Engineer: The target is flagellar protein FlgN, from an unclassified Helicobacter. The starting binder is a nanobody, and both chains are numbered sequentially.

Target sequence: MLIKFLSDAISNLEELIKISNLDMQDIKEANHDAIFQRLESKNNAILMFDRNKDLARDAMLKLSKENPNKSIEEILNPEALMLIDKMRDGLKTLREINKNYAKSVVAVYEFYNSLLENIIPSQRDGYSNKLYSKVDLLRIEA

Starting binder sequence: QVQLQESGGGLVQPGGSLRLSCAASGTTVSSSFLGWYRQAPGKERELVASISSSGSTTYAESVEGRFTISRDNVKNTLYLQMNSLKPEDTAMYYCRDFWSDSWGQGTQVTVSS

Folding the sequences together gives this model.
Amino acid sequence: MLIKFLSDAISNLEELIKISNLDMQDIKEANHDAIFQRLESKNNAILMFDRNKDLARDAMLKLSKENPNKSIEEILNPEALMLIDKMRDGLKTLREINKNYAKSVVAVYEFYNSLLENIIPSQRDGYSNKLYSKVDLLRIEA
Amino acid sequence: QVQLQESGGGLVQPGGSLRLSCAASGTTVSSSFLGWYRQAPGKERELVASISSSGSTTYAESVEGRFTISRDNVKNTLYLQMNSLKPEDTAMYYCRDFWSDSWGQGTQVTVSS
């Protein structure tokens, strides 16, 4: 049970890393439509990752209740400990990608706001609607 | 990137109460695996309390019935309510995020008459 949940969570995390790297490249190239086309897949991967991570957590807490004088690290076999380390490494990678992605989104947002300050007011509304996608572009939680 | 900051420790008489807080950033208390640990002088760090996604709790035998773990998802904060404190509860108390293996700096709890 625990090994399956950890393995499935890692698979979801690897898909998230893949999508996030593609988003990072596309934001740098102003290829925003590609980012938006991947949003459904990204959101599905986040949901599955969160589900499998929660199932793994609940399984570990159940093991702790069954072994009350041992830490979870003392209870788990080497395979589970290896998968936990792999999960931690992947989460660290994803956080770094998201940090860099967020910097790029801010830079794009500031560029378009500067552009909007130089446009006649009647033309601004189209650009400001596109900028409200910033929250969706930043929606990654580990 | 994950940052955890404990607060709420202090000096208290036996039988007293304290509430510890762990403010988290870079992770969320609802989707993370956060727990409270303590380290008394000359001892290894031990798990005190943990909480699952469903709200299921696990406590060390030495604190069961006296300590209550909880969380506030809006404030992104984990709590430990400590009642009926004993001198044996004297320790540095730490918050840990399991998935990043991150620890806070700790908050000292001293139970002394």
């Amino acid at each position: 049970m625990l090994i399956k949940f950890l393995s499935d969570a890692i698979s979801n995390l690897e898909e998230l890393i893949k999508i996030s790297n593609l988003d990072m490249q596309d934001i740098k190239e102003a290829n925003h439509d590609a980012i938006f086309q991947r949003l459904e897949s990204k959101n599905n991967a986040i949901l599955m990752f969160d589900r499998n991570k929660d199932l793994a957590r609940d399984a570990m807490l159940k093991l702790s209740k069954e072994n009350p004088n041992k830490s979870i690290e003392e209870i788990l076999n080497p395979e589970a400990l290896m998968l936990i380390d792999k999960m931690r490494d992947g989460l660290k990678t994803l956080r770094e990608i998201n940090k860099n992605y967020a910097k790029s989104v801010v830079a794009v947002y500031e560029f378009y706001n500067s552009l909007l300050e130089n446009i006649i007011p009647s033309q601004r509304d189209g650009y400001s609607n596109k900028l409200y996608s910033k929250v969706d572009l930043l929606r990654i939680e580990a | 990137q994950v940052q955890l900051q404990e607060s709420g420790g202090g000096l208290v008489q036996p039988g007293g109460s304290l509430r510890l807080s762990c403010a988290a950033s870079g992770t969320t208390v609802s989707s993370s695996f956060l727990g409270w640990y303590r380290q008394a002088p000359g001892k290894e760090r031990e798990l005190v309390a943990s909480i699952s996604s469903s709200g299921s709790t696990t406590y060390a035998e030495s604190v069961e019935g006296r300590f209550t773990i909880s969380r506030d998802n809006v404030k992104n904060t984990l709590y430990l309510q400590m009642n009926s404190l004993k001198p044996e509860d004297t320790a540095m108390y730490y918050c840990r995020d399991f998935w990043s293996d991150s620890w806070g700096q700790g908050t000292q709890v001293t139970v002394s008459s």

Analyst: Every structure and every binding outcome here is computed, read from modelled complexes and how well their interfaces score, and none is measured.

Engineer: Step 1 makes two edits in CDR3 of the binder, Phe98→Leu and Trp99→Leu. What do the old residues touch?

Analyst: Phe98 packs against the target's Met60 and Ile84, and its backbone hydrogen-bonds to Arg88. Trp99 covers Leu6, Lys53, Met60, Met87 and Leu91. With both replaced, the binder is much less likely to bind, by the model, so the parent sequence is unchanged. Neither leucine gets a placement the model trusts, so there are no new contacts to read. A likely reason is the loss of two large aromatic side chains from a greasy helical surface, though the pair can't say which matters more.

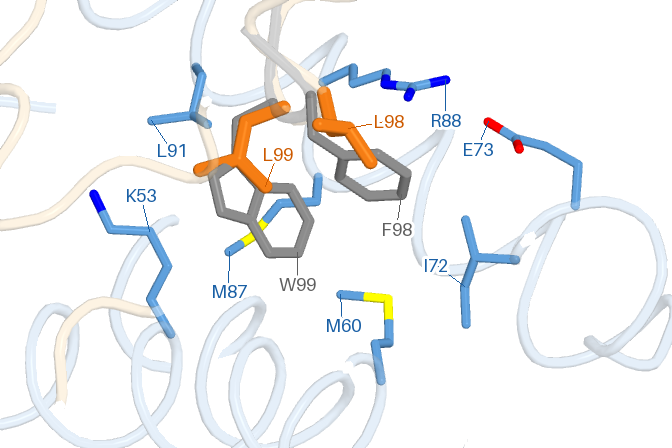
Close-up of Phe98→Leu and Trp99→Leu, with the old side chains gray, the new ones orange and the target's residues blue, including Lys53, Met60, Met87 and Leu91; the variant is laid onto the earlier pose. The close-ups each come from a single predicted structure, whose polar contacts are dashed; only those that persist from model to model count as bonds in the text.

Engineer: Step 2 pairs Ser52→Thr in CDR2 with Trp99→Thr in CDR3. Ser52 packs on the target's Leu61, and Trp99 has the broad contacts you just listed. Does a small polar residue do at 99?

Analyst: The calculation strongly disfavors this pair, and the parent sequence stays. Again the model settles on no reliable pose. Threonine is smaller and more polar than tryptophan, which probably suits Leu6, Met60 and Leu91 poorly, but the share due to Ser52→Thr is unknown.

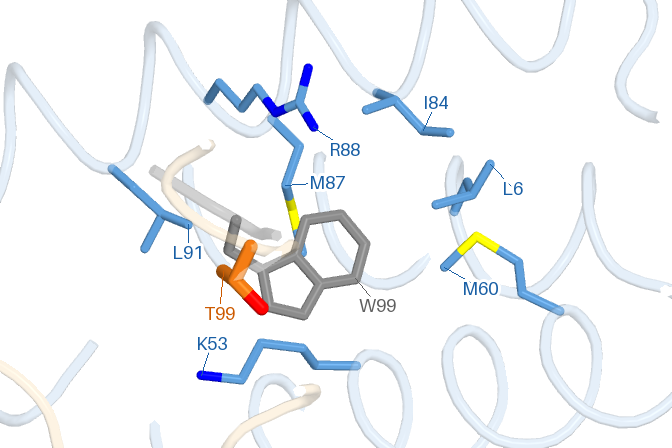
Close-up of Trp99→Thr laid onto the earlier pose, with target residues Leu6, Lys53, Met60, Met87 and Leu91 among those drawn.

Engineer: Step 3 combines Thr58→Ser in CDR2 with Ser100→Glu in CDR3. Before the edits, Thr58 packs on the target's Lys65, and Ser100 only grazes Arg95.

Analyst: Together they are predicted to strengthen binding, and the edited binder becomes the parent sequence. Glu100 now forms a salt bridge with Arg95, a natural match of opposite charges, while Ser58 makes only slight contact with Arg57 and Leu61. The whole pose also shifts: Ser50 gains hydrogen bonds to Arg57 from both its backbone and its side chain, and Ser52 packs on Arg57. The new salt bridge may help, but the edits are not separated.

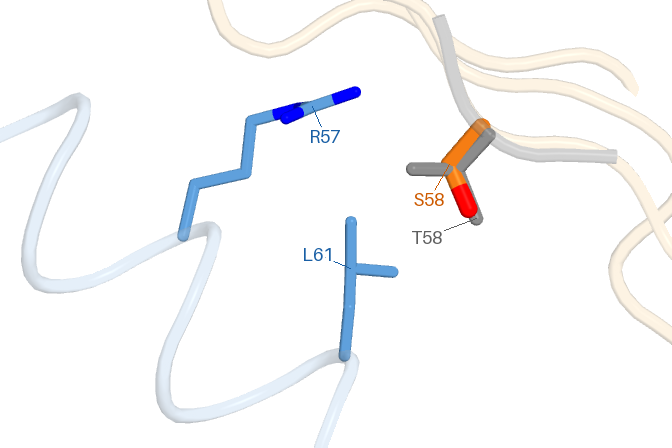
Close-up of Thr58→Ser, with the old binder laid onto the new pose and target residues Arg57 and Leu61 drawn.

Engineer: Step 4 edits Phe33→Leu in CDR1 and Trp99→Phe in CDR3. Phe33 packs on the target's Arg57 and Met60. Trp99 now reaches Ile84 as well as its earlier partners. Is a smaller aromatic enough at 99?

Analyst: Not in this pairing: predicted affinity decreases sharply, and the parent sequence is kept. Phe99 still packs on Lys53, Met60, Ile84 and Met87, and its backbone hydrogen-bonds to Arg88, but Leu6 and Leu91 are lost. Leu33 trades Met60 for Lys53, and the binder's Asp101 loses a salt bridge with Arg88. The smaller side chains probably leave the hydrophobic surface less well covered.

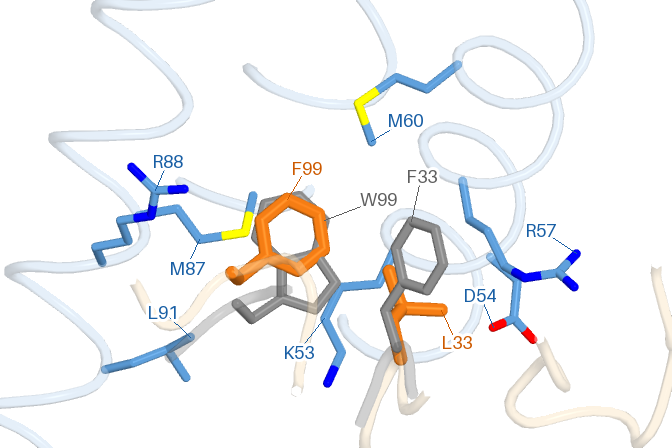
Close-up of Trp99→Phe and Phe33→Leu, with target residues Lys53, Arg57, Met60, Met87 and Leu91 among those drawn.

Engineer: Step 5 joins Ser52→Thr in CDR2 to Phe98→Leu in CDR3, leaving Trp99 in place. Ser52 packs on the target's Arg57, and Phe98 holds Met60 and Ile84, with its backbone bonded to Arg88.

Analyst: This pair is predicted to weaken binding greatly, so the parent sequence stands. No trustworthy placement emerges for either new residue. Losing the aromatic ring at 98 is a plausible cause, but threonine at 52 cannot be cleared.

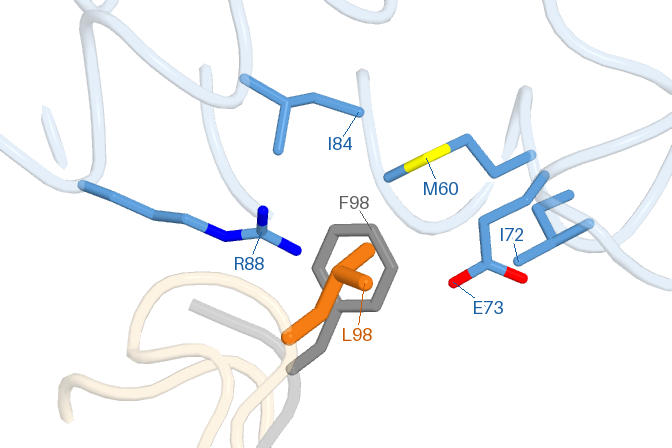
Close-up of Phe98→Leu, with target residues Met60, Ile72, Glu73, Ile84 and Arg88 drawn.

Engineer: Step 6 is a single edit in CDR2, Ser50→Arg. Ser50 hydrogen-bonds to the target's Arg57 through both backbone and side chain. What does a long, charged residue do there?

Analyst: By the model, the edited binder is far less likely to bind, and the parent sequence does not change. The interface is no longer confidently placed. Arginine is bulky and carries the same positive charge as Arg57, so crowding and repulsion are both likely contributors.

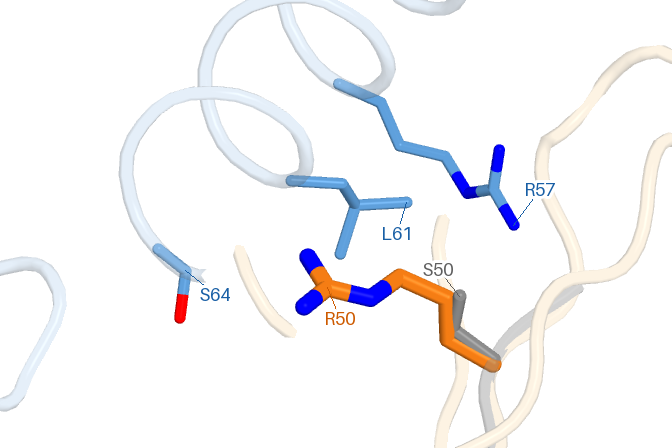
Close-up of Ser50→Arg laid onto the earlier pose, with target residues Arg57, Leu61 and Ser64 drawn.

Engineer: Step 7 puts a large aromatic at the edge of CDR2: Thr57→Trp. The binder's Thr57 makes only marginal contact with the target's Arg57.

Analyst: The calculation disfavors it, though less severely than the arginine at 50, and the parent sequence remains. Trp57 touches Arg57 no more than threonine did. The contacts don't explain the drop; they show only that the added bulk buys nothing visible.

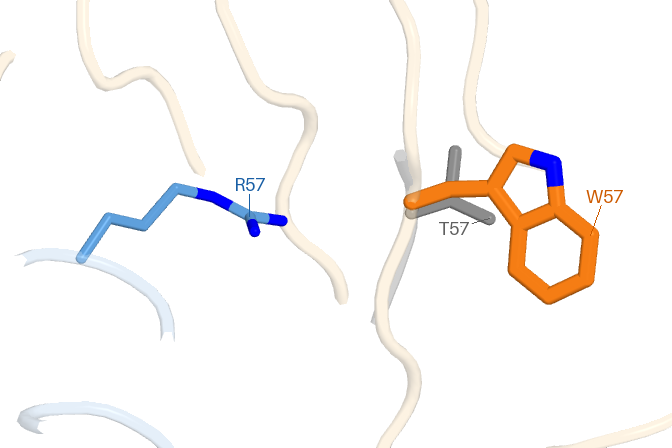
Close-up of Thr57→Trp, with target residue Arg57 drawn.

Engineer: Step 8 is Ser32→Asn in CDR1. In the parent sequence, Ser32 has no steady contact with the target.

Analyst: Predicted affinity increases, and this single edit is carried forward in a new parent sequence. The Asn32 side chain hydrogen-bonds to the backbone of Lys53 and to Asp54, and it packs on Lys53. Phe33 beside it now packs on Ile72, and Ser52 hydrogen-bonds to Arg57. There is a cost: Ser50 loses its bonds to Arg57, and Ser53 loses one to Asp54. Asparagine's longer polar side chain probably lets it reach partners that serine missed.

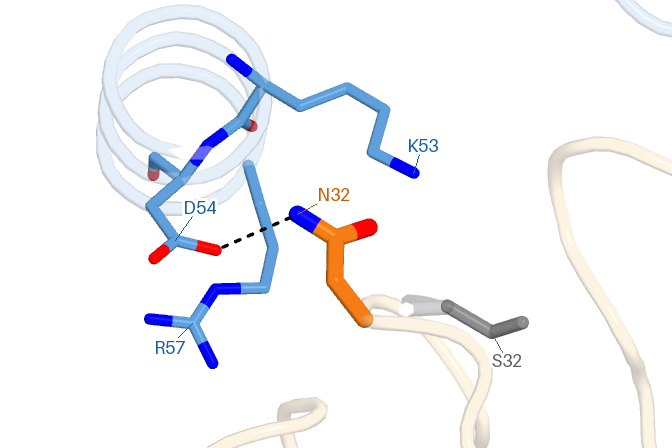
Close-up of Ser32→Asn, with target residues Lys53, Asp54 and Arg57 drawn.

Engineer: Step 9 pairs Ser58→Glu in CDR2 with Phe98→Met in CDR3. Ser58 packs on the target's Leu61. Phe98 packs on Met60, Ile72 and Ile84, with its backbone bond to Arg88.

Analyst: The pair is predicted to weaken binding by a wide margin, and the parent sequence holds. Glu58 does gain a salt bridge with Lys65 and keeps Leu61. Met98 keeps Met60, Ile72 and the backbone bond but loses Ile84, and Asn32 loses its contacts with Lys53 and Asp54. The new salt bridge evidently doesn't make up for the rest, perhaps because methionine lacks phenylalanine's aromatic ring.

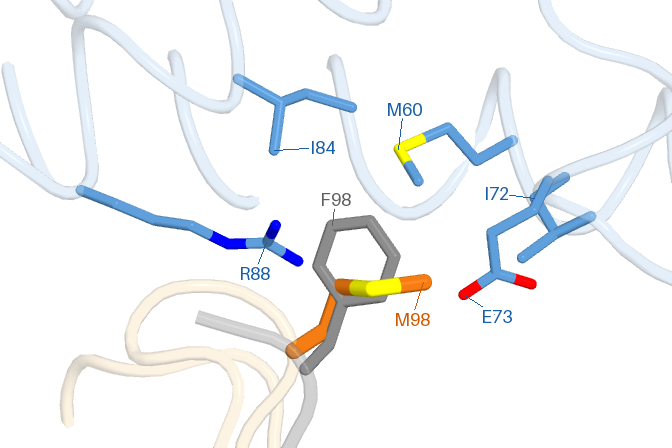
Close-up of Phe98→Met, with target residues Met60, Ile72, Glu73, Ile84 and Arg88 drawn.

Engineer: Step 10 returns to both CDR3 aromatics, with Phe98→Leu and Trp99→Gly. Trp99 currently packs on the target's Lys53, Met60, Ile84, Met87 and Leu91, and Phe98 is as in the last step.

Analyst: This is strongly disfavored by the calculation, leaving the parent sequence as it was. Neither new residue has a dependable pose. Glycine has no side chain to cover that surface, which likely hurts, although the leucine at 98 changes at the same time.

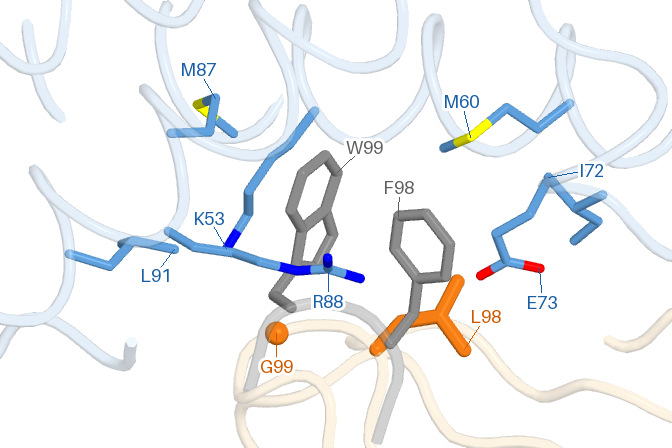
Close-up of Phe98→Leu and Trp99→Gly laid onto the earlier pose, with target residues Lys53, Met60, Ile72, Met87 and Leu91 among those drawn.

Engineer: Step 11 tests 98 by itself: Phe98→Val, with the same old contacts to the target's Met60, Ile72, Ile84 and Arg88.

Analyst: Even alone, the edit makes binding much less likely, by the model, and the parent sequence is retained. Val98 keeps the backbone hydrogen bond to Arg88 but loses the packing on Met60, Ile72 and Ile84. Asn32 also lets go of Lys53 and Asp54. Valine is hydrophobic too, so the likely shortfall is size.

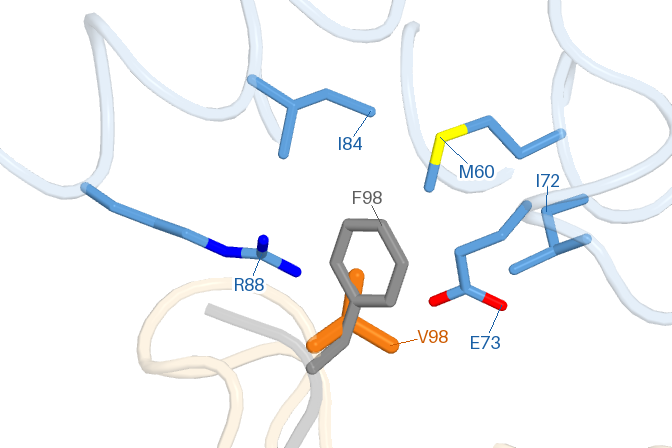
Close-up of Phe98→Val, with target residues Met60, Ile72, Glu73, Ile84 and Arg88 drawn.

Engineer: Step 12 adds grease to CDR2 with Ser50→Leu and Ser56→Leu. Here Ser50 lightly touches the target's Leu61, and Ser56 lightly touches Arg57.

Analyst: Predicted affinity decreases, and the parent sequence stays in place. Leu50 packs on Ile72, but Leu56 has only faint contact with Leu61. The pose shifts, and Asn32 loses its contacts with Lys53 and Asp54. Bulkier side chains may force that shift, though the two edits can't be told apart.

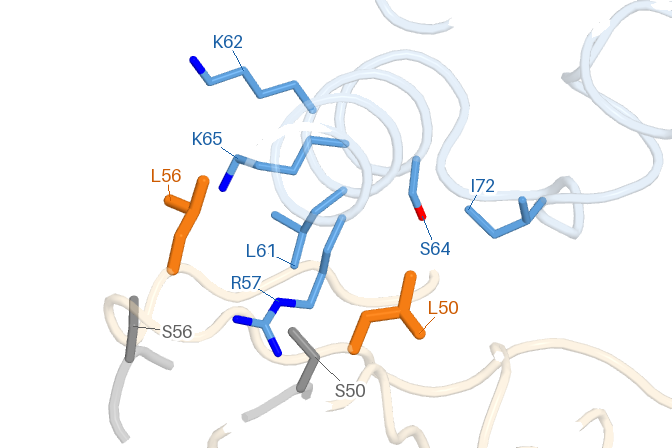
Close-up of Ser50→Leu and Ser56→Leu, with target residues Arg57, Leu61, Ser64, Lys65 and Ile72 among those drawn.

Engineer: Step 13 removes two acids from CDR3: Glu100→Leu and Asp101→Gly. Glu100 has its salt bridge with the target's Arg95, and Asp101 packs on and salt-bridges Arg88.

Analyst: The pair is favored by the calculation, and it supplies the next parent sequence. Both salt bridges disappear. Leu100 only skims Arg88 and Arg95, and Gly101 only skims Arg88, while Trp99 gains packing on Leu6. The contacts don't really account for the improvement.

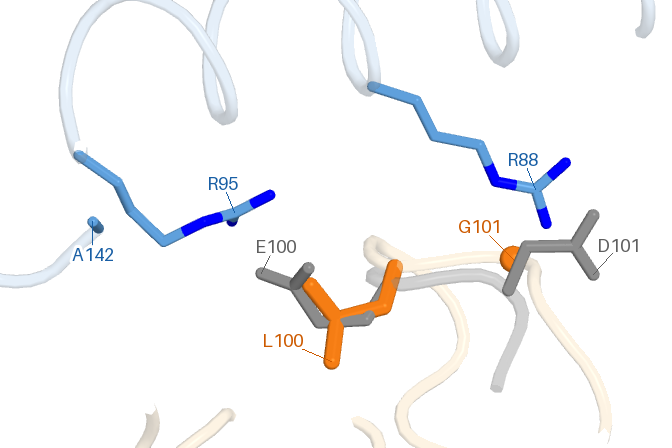
Close-up of Glu100→Leu and Asp101→Gly, with target residues Arg88, Arg95 and Ala142 drawn.

Engineer: Step 14 is Leu100→Arg alone. Leu100 has only those light contacts with the target's Arg88 and Arg95.

Analyst: That edit is predicted to weaken binding severely, so the parent sequence is unaltered. The model finds no firm pose. Placing a positive charge near two arginines probably causes repulsion.

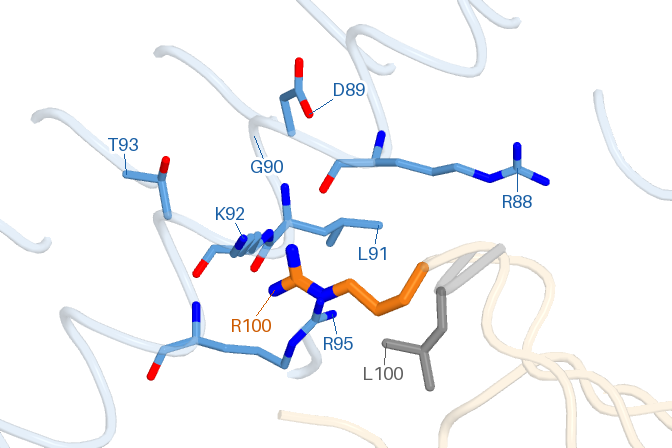
Close-up of Leu100→Arg laid onto the earlier pose, with target residues Arg88, Leu91 and Arg95 among those drawn.

Engineer: Step 15 is Gly101→Glu, which puts an acid back beside the target's Arg88, a residue Gly101 barely meets.

Analyst: The calculation strongly disfavors it, and the parent sequence is kept. Glu101 does pack on Arg88 and form a salt bridge, and Leu100 packs on Arg95, but Asn32 loses its hydrogen bond to the Lys53 backbone. The local gain doesn't explain the result; a possible cause is that glutamate is too large for this spot.

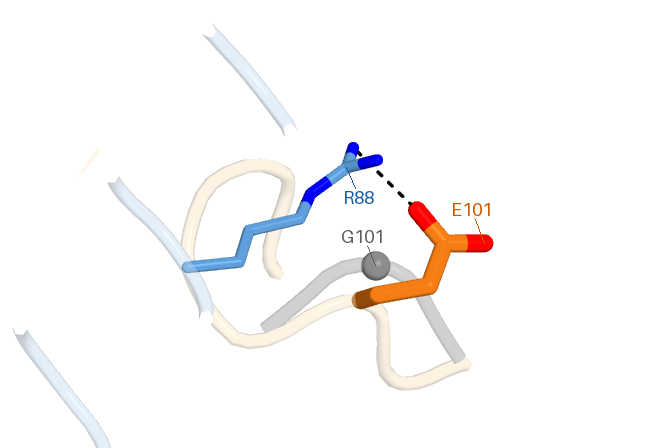
Close-up of Gly101→Glu, with target residue Arg88 drawn.

Engineer: Which sequence is best overall, and how does it compare with the start?

Analyst: It is the parent sequence from step 13, carrying Ser32→Asn, Thr58→Ser, Ser100→Leu and Asp101→Gly relative to the start. It is predicted to bind far better than the starting design.

Final binder sequence: QVQLQESGGGLVQPGGSLRLSCAASGTTVSSNFLGWYRQAPGKERELVASISSSGSTSYAESVEGRFTISRDNVKNTLYLQMNSLKPEDTAMYYCRDFWLGSWGQGTQVTVSS

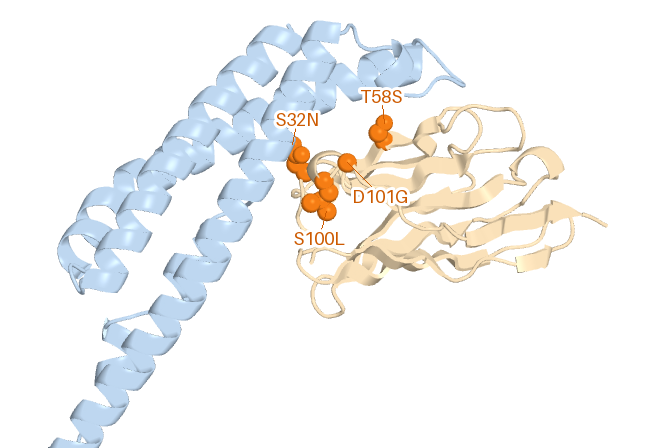
The whole final complex, with the target pale blue, the binder pale orange and the side chains that differ from the start shown as orange spheres.

Engineer: What does this target want from a binder?

Analyst: The predictions favor large aromatics in CDR3 against the helical surface around Met60, Ile84 and Leu91. Phenylalanine at 98 has the clearest support, since valine fails there alone; leucine and methionine fail only in pairs. Tryptophan at 99 is never beaten by leucine, threonine, phenylalanine or glycine, though each came with a second edit. Phe33 also looks worth keeping, on thinner evidence.

In CDR1, the predictions favor a polar side chain at 32 that can reach Lys53 and Asp54, and asparagine earns that on its own. In CDR2, they favor small residues: arginine at 50 and tryptophan at 57 each do harm alone, and leucines at 50 and 56 do so together. Serine at 58 is part of a favorable pair.

Near Arg88 and Arg95, avoid adding positive charge at 100. Don't assume an acid is the answer either: glutamate at 100 comes with one gain, yet leucine replaces it in another, and glutamate at 101 fails despite its salt bridge. By these predictions, a new charge pair is worth little if it disturbs the aromatic packing or Asn32's hold.